# Designing a nanobody against a Ferrovibrio aryl-sulfate sulfotransferase

The target is a protein from Ferrovibrio annotated as an aryl-sulfate sulfotransferase, possibly just one domain of it.

Target sequence: MPTTVKKRSVVVGGHRTSISLEQAFWEALQLMAATEDKTINQMVSDIDAARSGNLSSAIRVWILDRAKEGLLQSTGTAARADLPAGKQEQ

The binder is a 121-residue nanobody, numbered sequentially rather than by an antibody scheme.

Starting sequence: QVQLVESGGGSVQAGGSLRLSCAASGVTVSETPMGWFRQAPGKQREFVAAILVVGDSTYYADSVKGRFTITRDNAKNTMYLQMDSLKPEDTAVYYCNAGGGDDDPDNKGYWGQGTQVTVSS

Modelled complex:
């Protein structure tokens, strides 16, 4: 089921740890990592460095923030910088 | 070994069409998020289209929405990008991408070597 949480192993700060994400969030993370030319470990480490609270929750919130910025409609930082339209038809 | 091989690039006049193919081995297209990215000379690589596993959801960059269609053929283990109404600004090297496996979060996913698309006015 697309809402089933799956536990996956990542490396953060040189330590193996687990994150628990639904498949849709995992795929979004993969797409965003590809867009930024990063590994999953690099993406998760960046999110971990900026987080407060649970890592899996921080990842979901980070993905939600990107979706609210309209990040998924185009590539990269330049599209975000030009984002007056990302909120216009909500 | 994962291998992605793009084909179908070439030169076309504005308004024309091309169909890109990405033949995959070592990864199952129906079980892996797949995408197309492009890079024009002197520019950063940009997202074009993706097809995800959950719900076969498709996503497009605004610049190509309505003109490009991403599909996959599970029997041939191949992803396609149908590009219609091509514009000179679509000129770029197009790259196929596949997400990495759950057990290798240290790789950057898998990438093909690219195929050139040139659109002349």
């Amino acid at each position: 089921m697309p809402t089933t949480v799956k536990k996956r192993s990542v490396v953060v700060g040189g330590h193996r740890t687990s994150i628990s994400l639904e498949q849709a969030f995992w795929e979004a993370l993969q797409l965003m990592a590809a867009t930024e030319d990063k590994t999953i470990n690099q993406m998760v480490s960046d999110i971990d460095a900026a987080r407060s609270g649970n890592l899996s929750s921080a990842i979901r919130v980070w993905i939600l923030d990107r979706a609210k910025e309209g990040l998924l409609q185009s590539t990269g930082t330049a599209a975000r910088a030009d984002l007056p339209a990302g909120k216009q038809e909500q | 070994q994962v291998q992605l091989v793009e084909s179908g690039g070439g030169s076309v006049q504005a308004g024309g069409s091309l169909r890109l193919s990405c033949a995959a081995s070592g990864v199952t297209v129906s079980e892996t998020p797949m995408g197309w990215f492009r890079q024009a000379p002197g520019k950063q690589r940009e997202f074009v289209a993706a097809i995800l596993v959950v719900g076969d959801s498709t996503y497009y960059a605004d610049s190509v929405k309505g003109r490009f269609t991403i599909t996959r053929d599970n029997a041939k283990n191949t992803m396609y990008l149908q590009m219609d109404s091509l514009k000179p600004e679509d000129t770029a090297v197009y790259y196929c991408n596949a997400g990495g496996g759950d057990d290798d979060p240290d790789n950057k996913g898998y990438w093909g070597q690219g195929t050139q698309v040139t659109v002349s006015s």

The site centers on a target helix carrying W26, E27, Q30, L31, A34 and T35, followed by a loop from D37 to T39 and then I40 and N41. The nanobody's framework and CDR2 loop initially face the helix, while its CDR3 loop reaches the stretch beyond.

All structures and binding outcomes here are predictions, with no affinity measurements behind them. Mutations are always in the binder, and each variant is compared with the working design, the best so far.

## L52E, G99N and D102S

What happens when L52E, G99N and D102S enter the starting design?

The result is a predicted loss, and the model cannot place the variant reliably. Binder L52 lay against target E27, where a glutamate may be repelled. Serine also cannot keep binder D102's salt bridges to target K6 and R8.

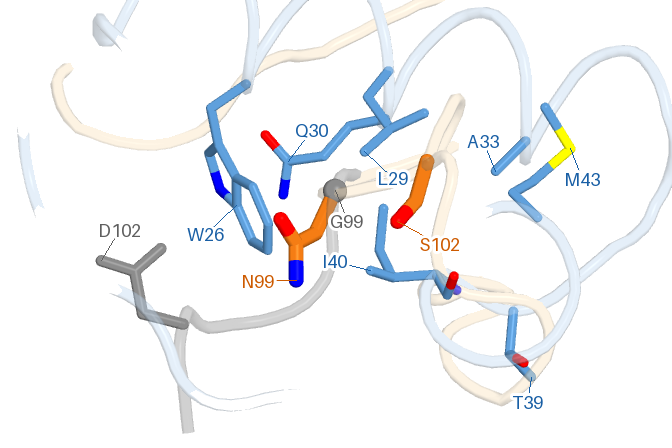
D102S and G99N on the earlier pose near target W26, Q30 and I40, with old side chains gray, new ones orange and target residues blue. Here and below, any dashes link polar atoms that lie close in one sampled model; some don't hold up in repeat predictions, and the text doesn't count them.

## G99R and D106Q

How does the starting design respond to G99R and D106Q?

Predicted binding is essentially unchanged, so neither is kept. Binder R99 rests against target Q30 and A34 and hydrogen-bonds to Q30's backbone, while Q106 loses the aspartate's hydrogen bond to target N41. The effects may cancel.

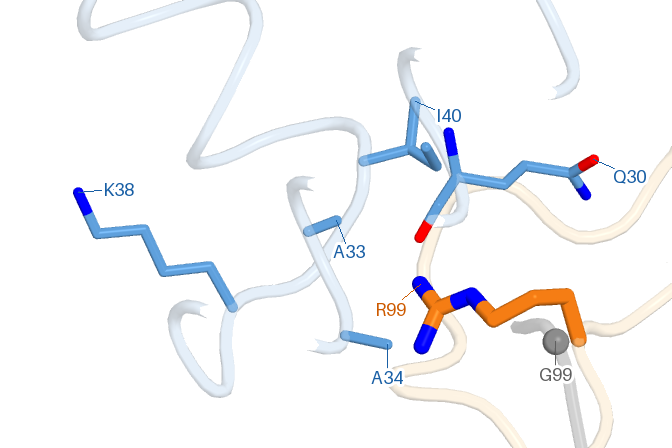
G99R near target Q30, A33 and A34.

## N97K, G99R and D106W

What if G99R comes with N97K and D106W instead?

By the model, this variant is less likely to bind, and no dependable pose emerges. Since R99 was tolerated before, suspicion falls on the lysine near target A34 or the bulky tryptophan replacing a hydrogen-bond partner of target N41.

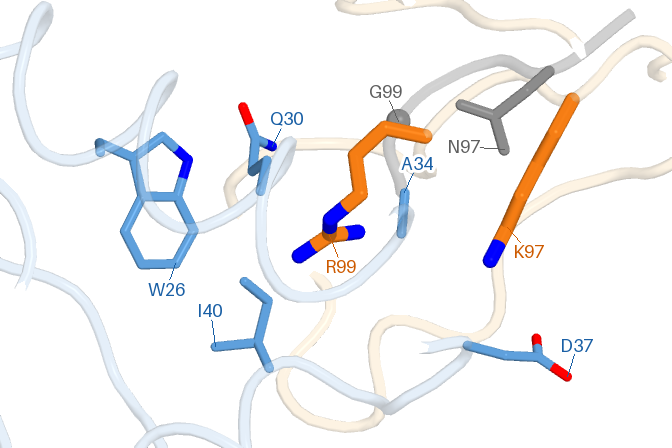
G99R and N97K near target Q30, A34 and D37.

## D102G and K108A

What follows from D102G with K108A?

A predicted loss follows, again with uncertain placement. Binder D102 paired with target K6 and R8, and binder K108 lay along the target's D37–T39 loop. Trimming both probably leaves CDR3 poorly anchored.

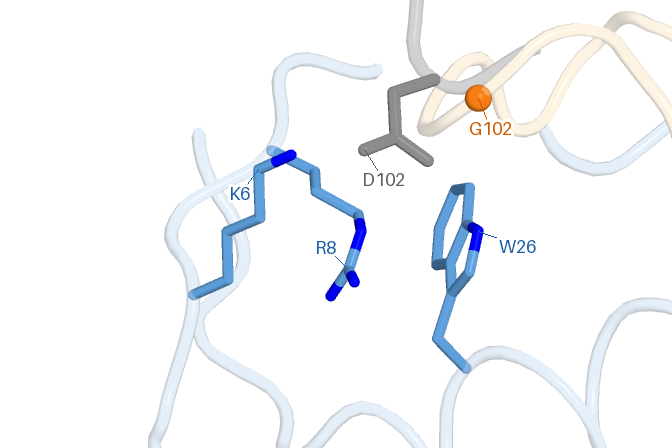
D102G on the earlier pose, near target K6, R8 and W26.

## L52F, G100M and P105L

How do L52F, G100M and P105L fare together?

They bring a large predicted gain and become the working design. Binder F52 covers target E27, Q30 and L31, where leucine reached only E27. M100 merely grazes the target, and L105 keeps proline's backbone hydrogen bonds with target I40 and N41.

As the binder resettles, its F47 gains contact with target A34 and T35. Broader coverage of the helix is a plausible explanation, though no mutation is isolated.

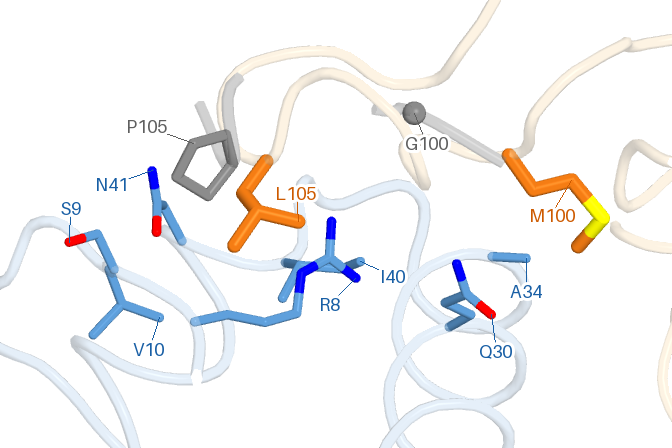
P105L and G100M near target V10, Q30, I40 and N41.

## F52G and Y59F

What do F52G and Y59F do to this working design?

The predicted loss is large, with no trustworthy pose. Both original binder rings touched target L31. Glycine removes one entirely, probably leaving a gap, while Y59F removes only a hydroxyl.

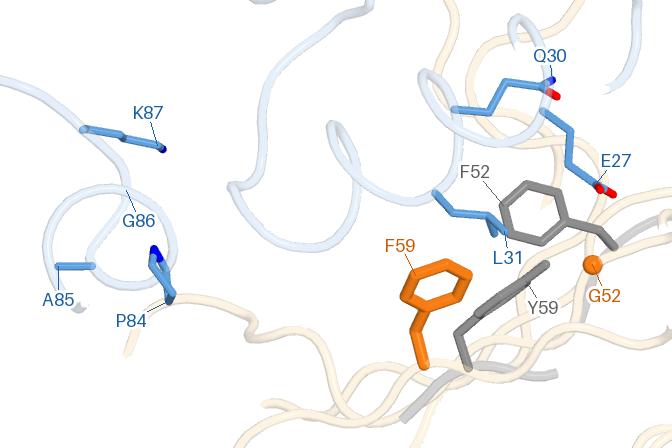
Y59F and F52G near target E27, Q30 and L31.

## F52V and K108R

What about F52V with K108R?

This variant is far less likely to bind, by the model, and its position is unresolved. Valine is probably too short to span target E27, Q30 and L31. Arginine keeps the charge with which binder K108 now pairs with target D37, but changes its shape.

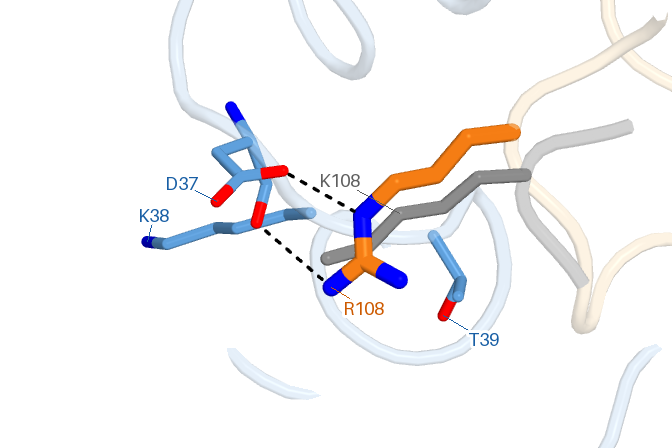
K108R beside target D37, K38 and T39.

## V54L, D102N and N107L

Where do V54L, D102N and N107L lead?

They lead to a predicted loss. Binder L54 gains contact with target P2, Q23, A24 and E27, and L107 hardly engages. Neutral N102, however, loses the salt bridge to target R8 and the hydrogen bond to Q30, and CDR3's bonds to target N41 disappear. Those losses may outweigh the added packing.

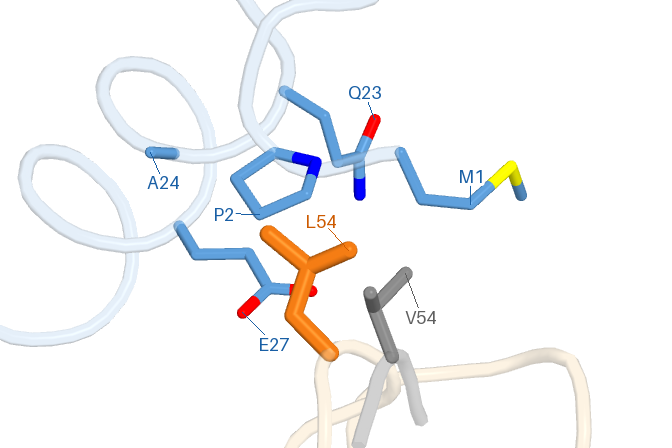
V54L near target P2, Q23, A24 and E27.

## Y59E and D102Y

What is the effect of Y59E and D102Y?

The model predicts a large loss. Binder E59 gives up tyrosine's contact with target L31, a nonpolar surface ill suited to a charge. Y102 only brushes target Q30, forfeiting aspartate's bonds to Q30 and R8.

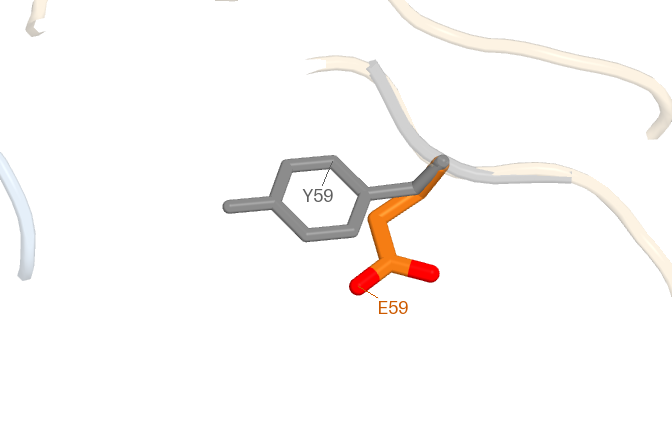
Y59E with the old binder laid onto the new pose, and no target residue near enough to draw.

## L105T and N107S

How does the working design take L105T and N107S?

The variant is more likely to bind, by the model, and becomes the working design. Binder T105 retains the backbone bonds with target I40 and N41, touches W26 and adds a hydrogen bond to N41. Its hydroxyl plausibly suits this polar neighbor. S107, like asparagine, only skims target T39.

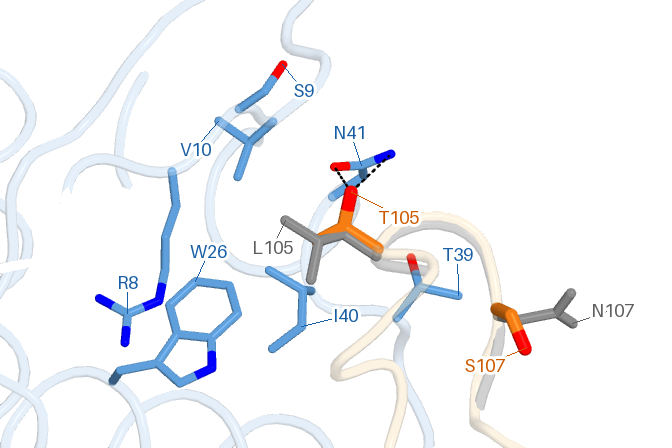
L105T and N107S near target W26, T39, I40 and N41.

## T105P and K108G

What comes of T105P with K108G?

The pair gives a predicted loss. Binder P105 preserves the backbone pairing but lacks threonine's extra bond to target N41. G108 abandons the target's loop, including the D37 salt bridge. Either could contribute.

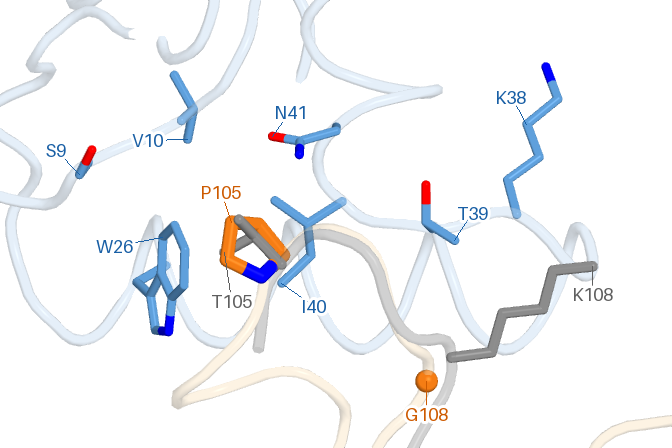
T105P and K108G near target K38, T39, I40 and N41.

## V54Q and G99S

How do V54Q and G99S compare with the working design?

By the model, they make binding less likely. Binder Q54 keeps its backbone bond to target E27 but loses valine's packing against P2, Q23 and E27. S99 touches target Q30 without glycine's backbone bond, and binder D106 lets go of target N41.

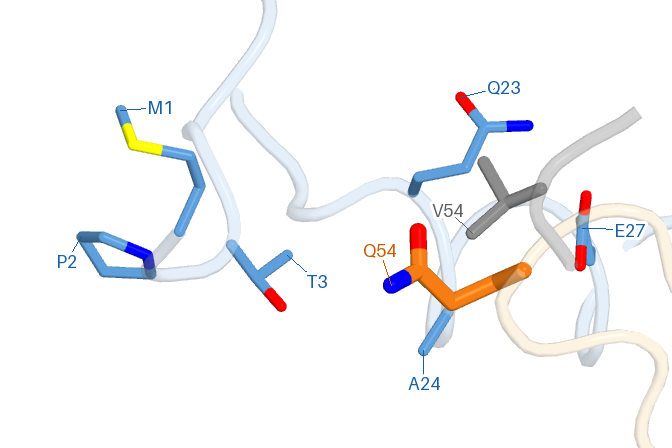
V54Q near target P2, Q23 and E27.

## D103Y and S107R

What changes with D103Y and S107R?

There is a predicted gain, and both join the working design. The contacts do not explain it: binder position 103 has no lasting target contact before or after, and 107 still just grazes target T39. A change in loop shape or charge is possible.

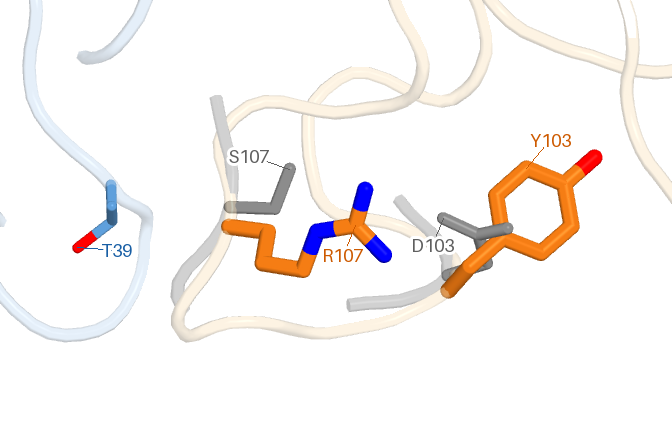
S107R and D103Y, with target T39.

## Y59F, D102G and K108R

What results from combining Y59F, D102G and K108R?

A large predicted loss results. Binder F59 still touches target L31, but G102 loses the hydrogen bonds to target W26 and Q30. R108 keeps the salt bridge to target D37 yet leaves K38 and T39, suggesting that charge alone does not reproduce lysine's fit.

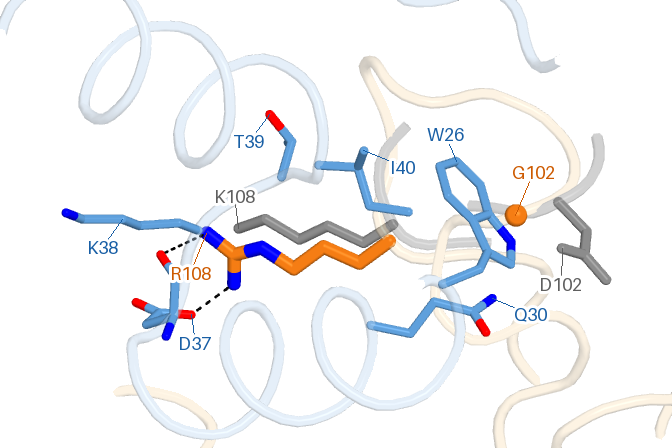
K108R and D102G near target W26, Q30, D37 and T39.

## V53E and D106E

What does the model make of V53E and D106E?

It rates the variant much less likely to bind. Binder E53 loses valine's faint contact with target E27, perhaps through repulsion. E106 keeps aspartate's charge but misses the hydrogen bond to target N41. In the altered pose, binder F47 leaves target A34 and T35.

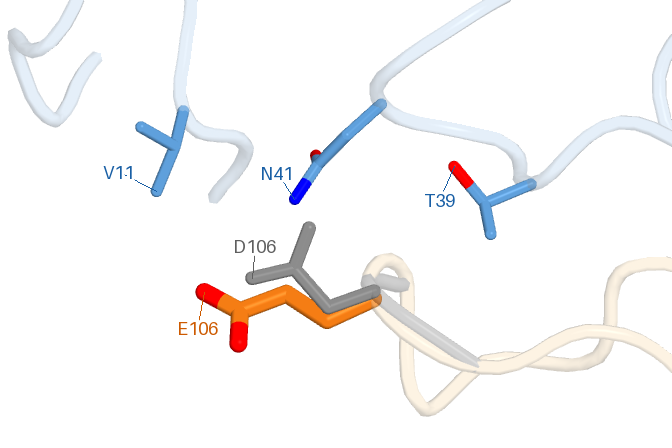
D106E near target V11, T39 and N41.

## T58F and D106R

And T58F together with D106R?

Here the predicted loss is large. Binder F58 makes only a glancing contact with target T77, outside the site. R106 loses the bond to target N41, and binder F47 again slips off target A34 and T35. Long side chains at 106 appear unable to reproduce aspartate's bond.

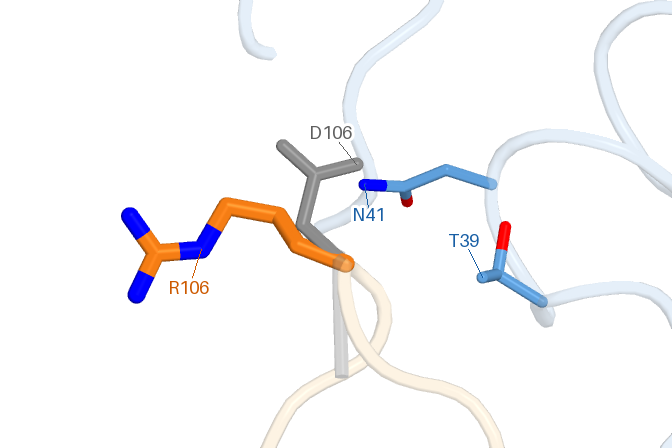
D106R near target T39 and N41.

## F52Y and M100L

How do F52Y and M100L affect the working design?

They leave it far less likely to bind, by the model. Binder L100 keeps methionine's backbone bond to target Q30, but Y52 moves from Q30 toward A28. Binder F47 loses target A34 and T35, and binder Y59 loses L31. The added hydroxyl may displace the ring, although M100L could contribute.

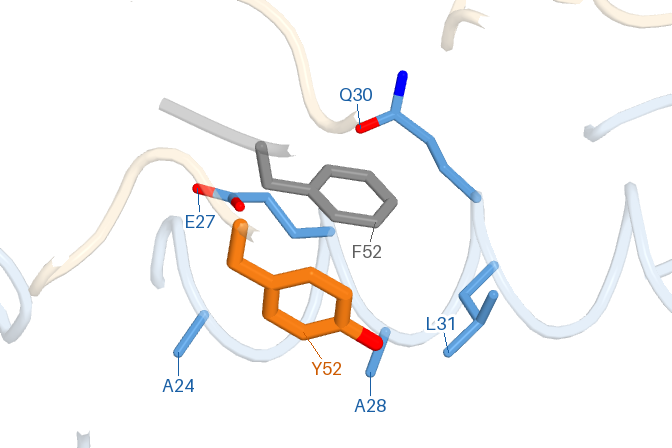
F52Y near target E27, A28, Q30 and L31.

## The resulting design

The best design carries L52F, G100M, D103Y, P105T and N107R relative to the start. Its predicted gain is large, and confidence in its modelled interface is moderate.

Final sequence: QVQLVESGGGSVQAGGSLRLSCAASGVTVSETPMGWFRQAPGKQREFVAAIFVVGDSTYYADSVKGRFTITRDNAKNTMYLQMDSLKPEDTAVYYCNAGMGDYDTDRKGYWGQGTQVTVSS

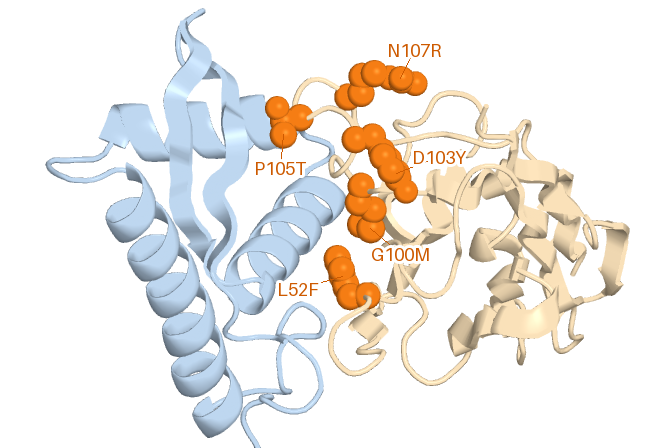
The final complex, with the target pale blue, the binder pale orange and the mutated side chains as orange spheres.

## What this target wants from a binder

The predictions favor aromatic coverage of the target helix around L31, supplied by binder F47, F52 and Y59, with F37 against target A34. Phenylalanine is preferred at 52, where variants with smaller, acidic or hydroxyl-bearing replacements all scored as predicted losses. Binder V54 adds compact nonpolar contact near target P2 and Q23.

In CDR3, they favor precise polar contacts: the backbone at 99 and 100 bonding to target Q30, aspartate at 102 for W26 and Q30, threonine at 105 for I40 and N41, aspartate at 106 for N41, and lysine at 108 along the D37–T39 loop. Binder Y103 and R107 accompany a predicted gain without a clear interface role.

The predictions discourage acidic residues facing target E27 or L31, replacing binder D102 or K108, and lengthening D106, although glutamine there was tolerated alongside G99R. Even swaps that keep the charge can lose the fit. Because every variant combines mutations, these preferences for individual positions remain inferences.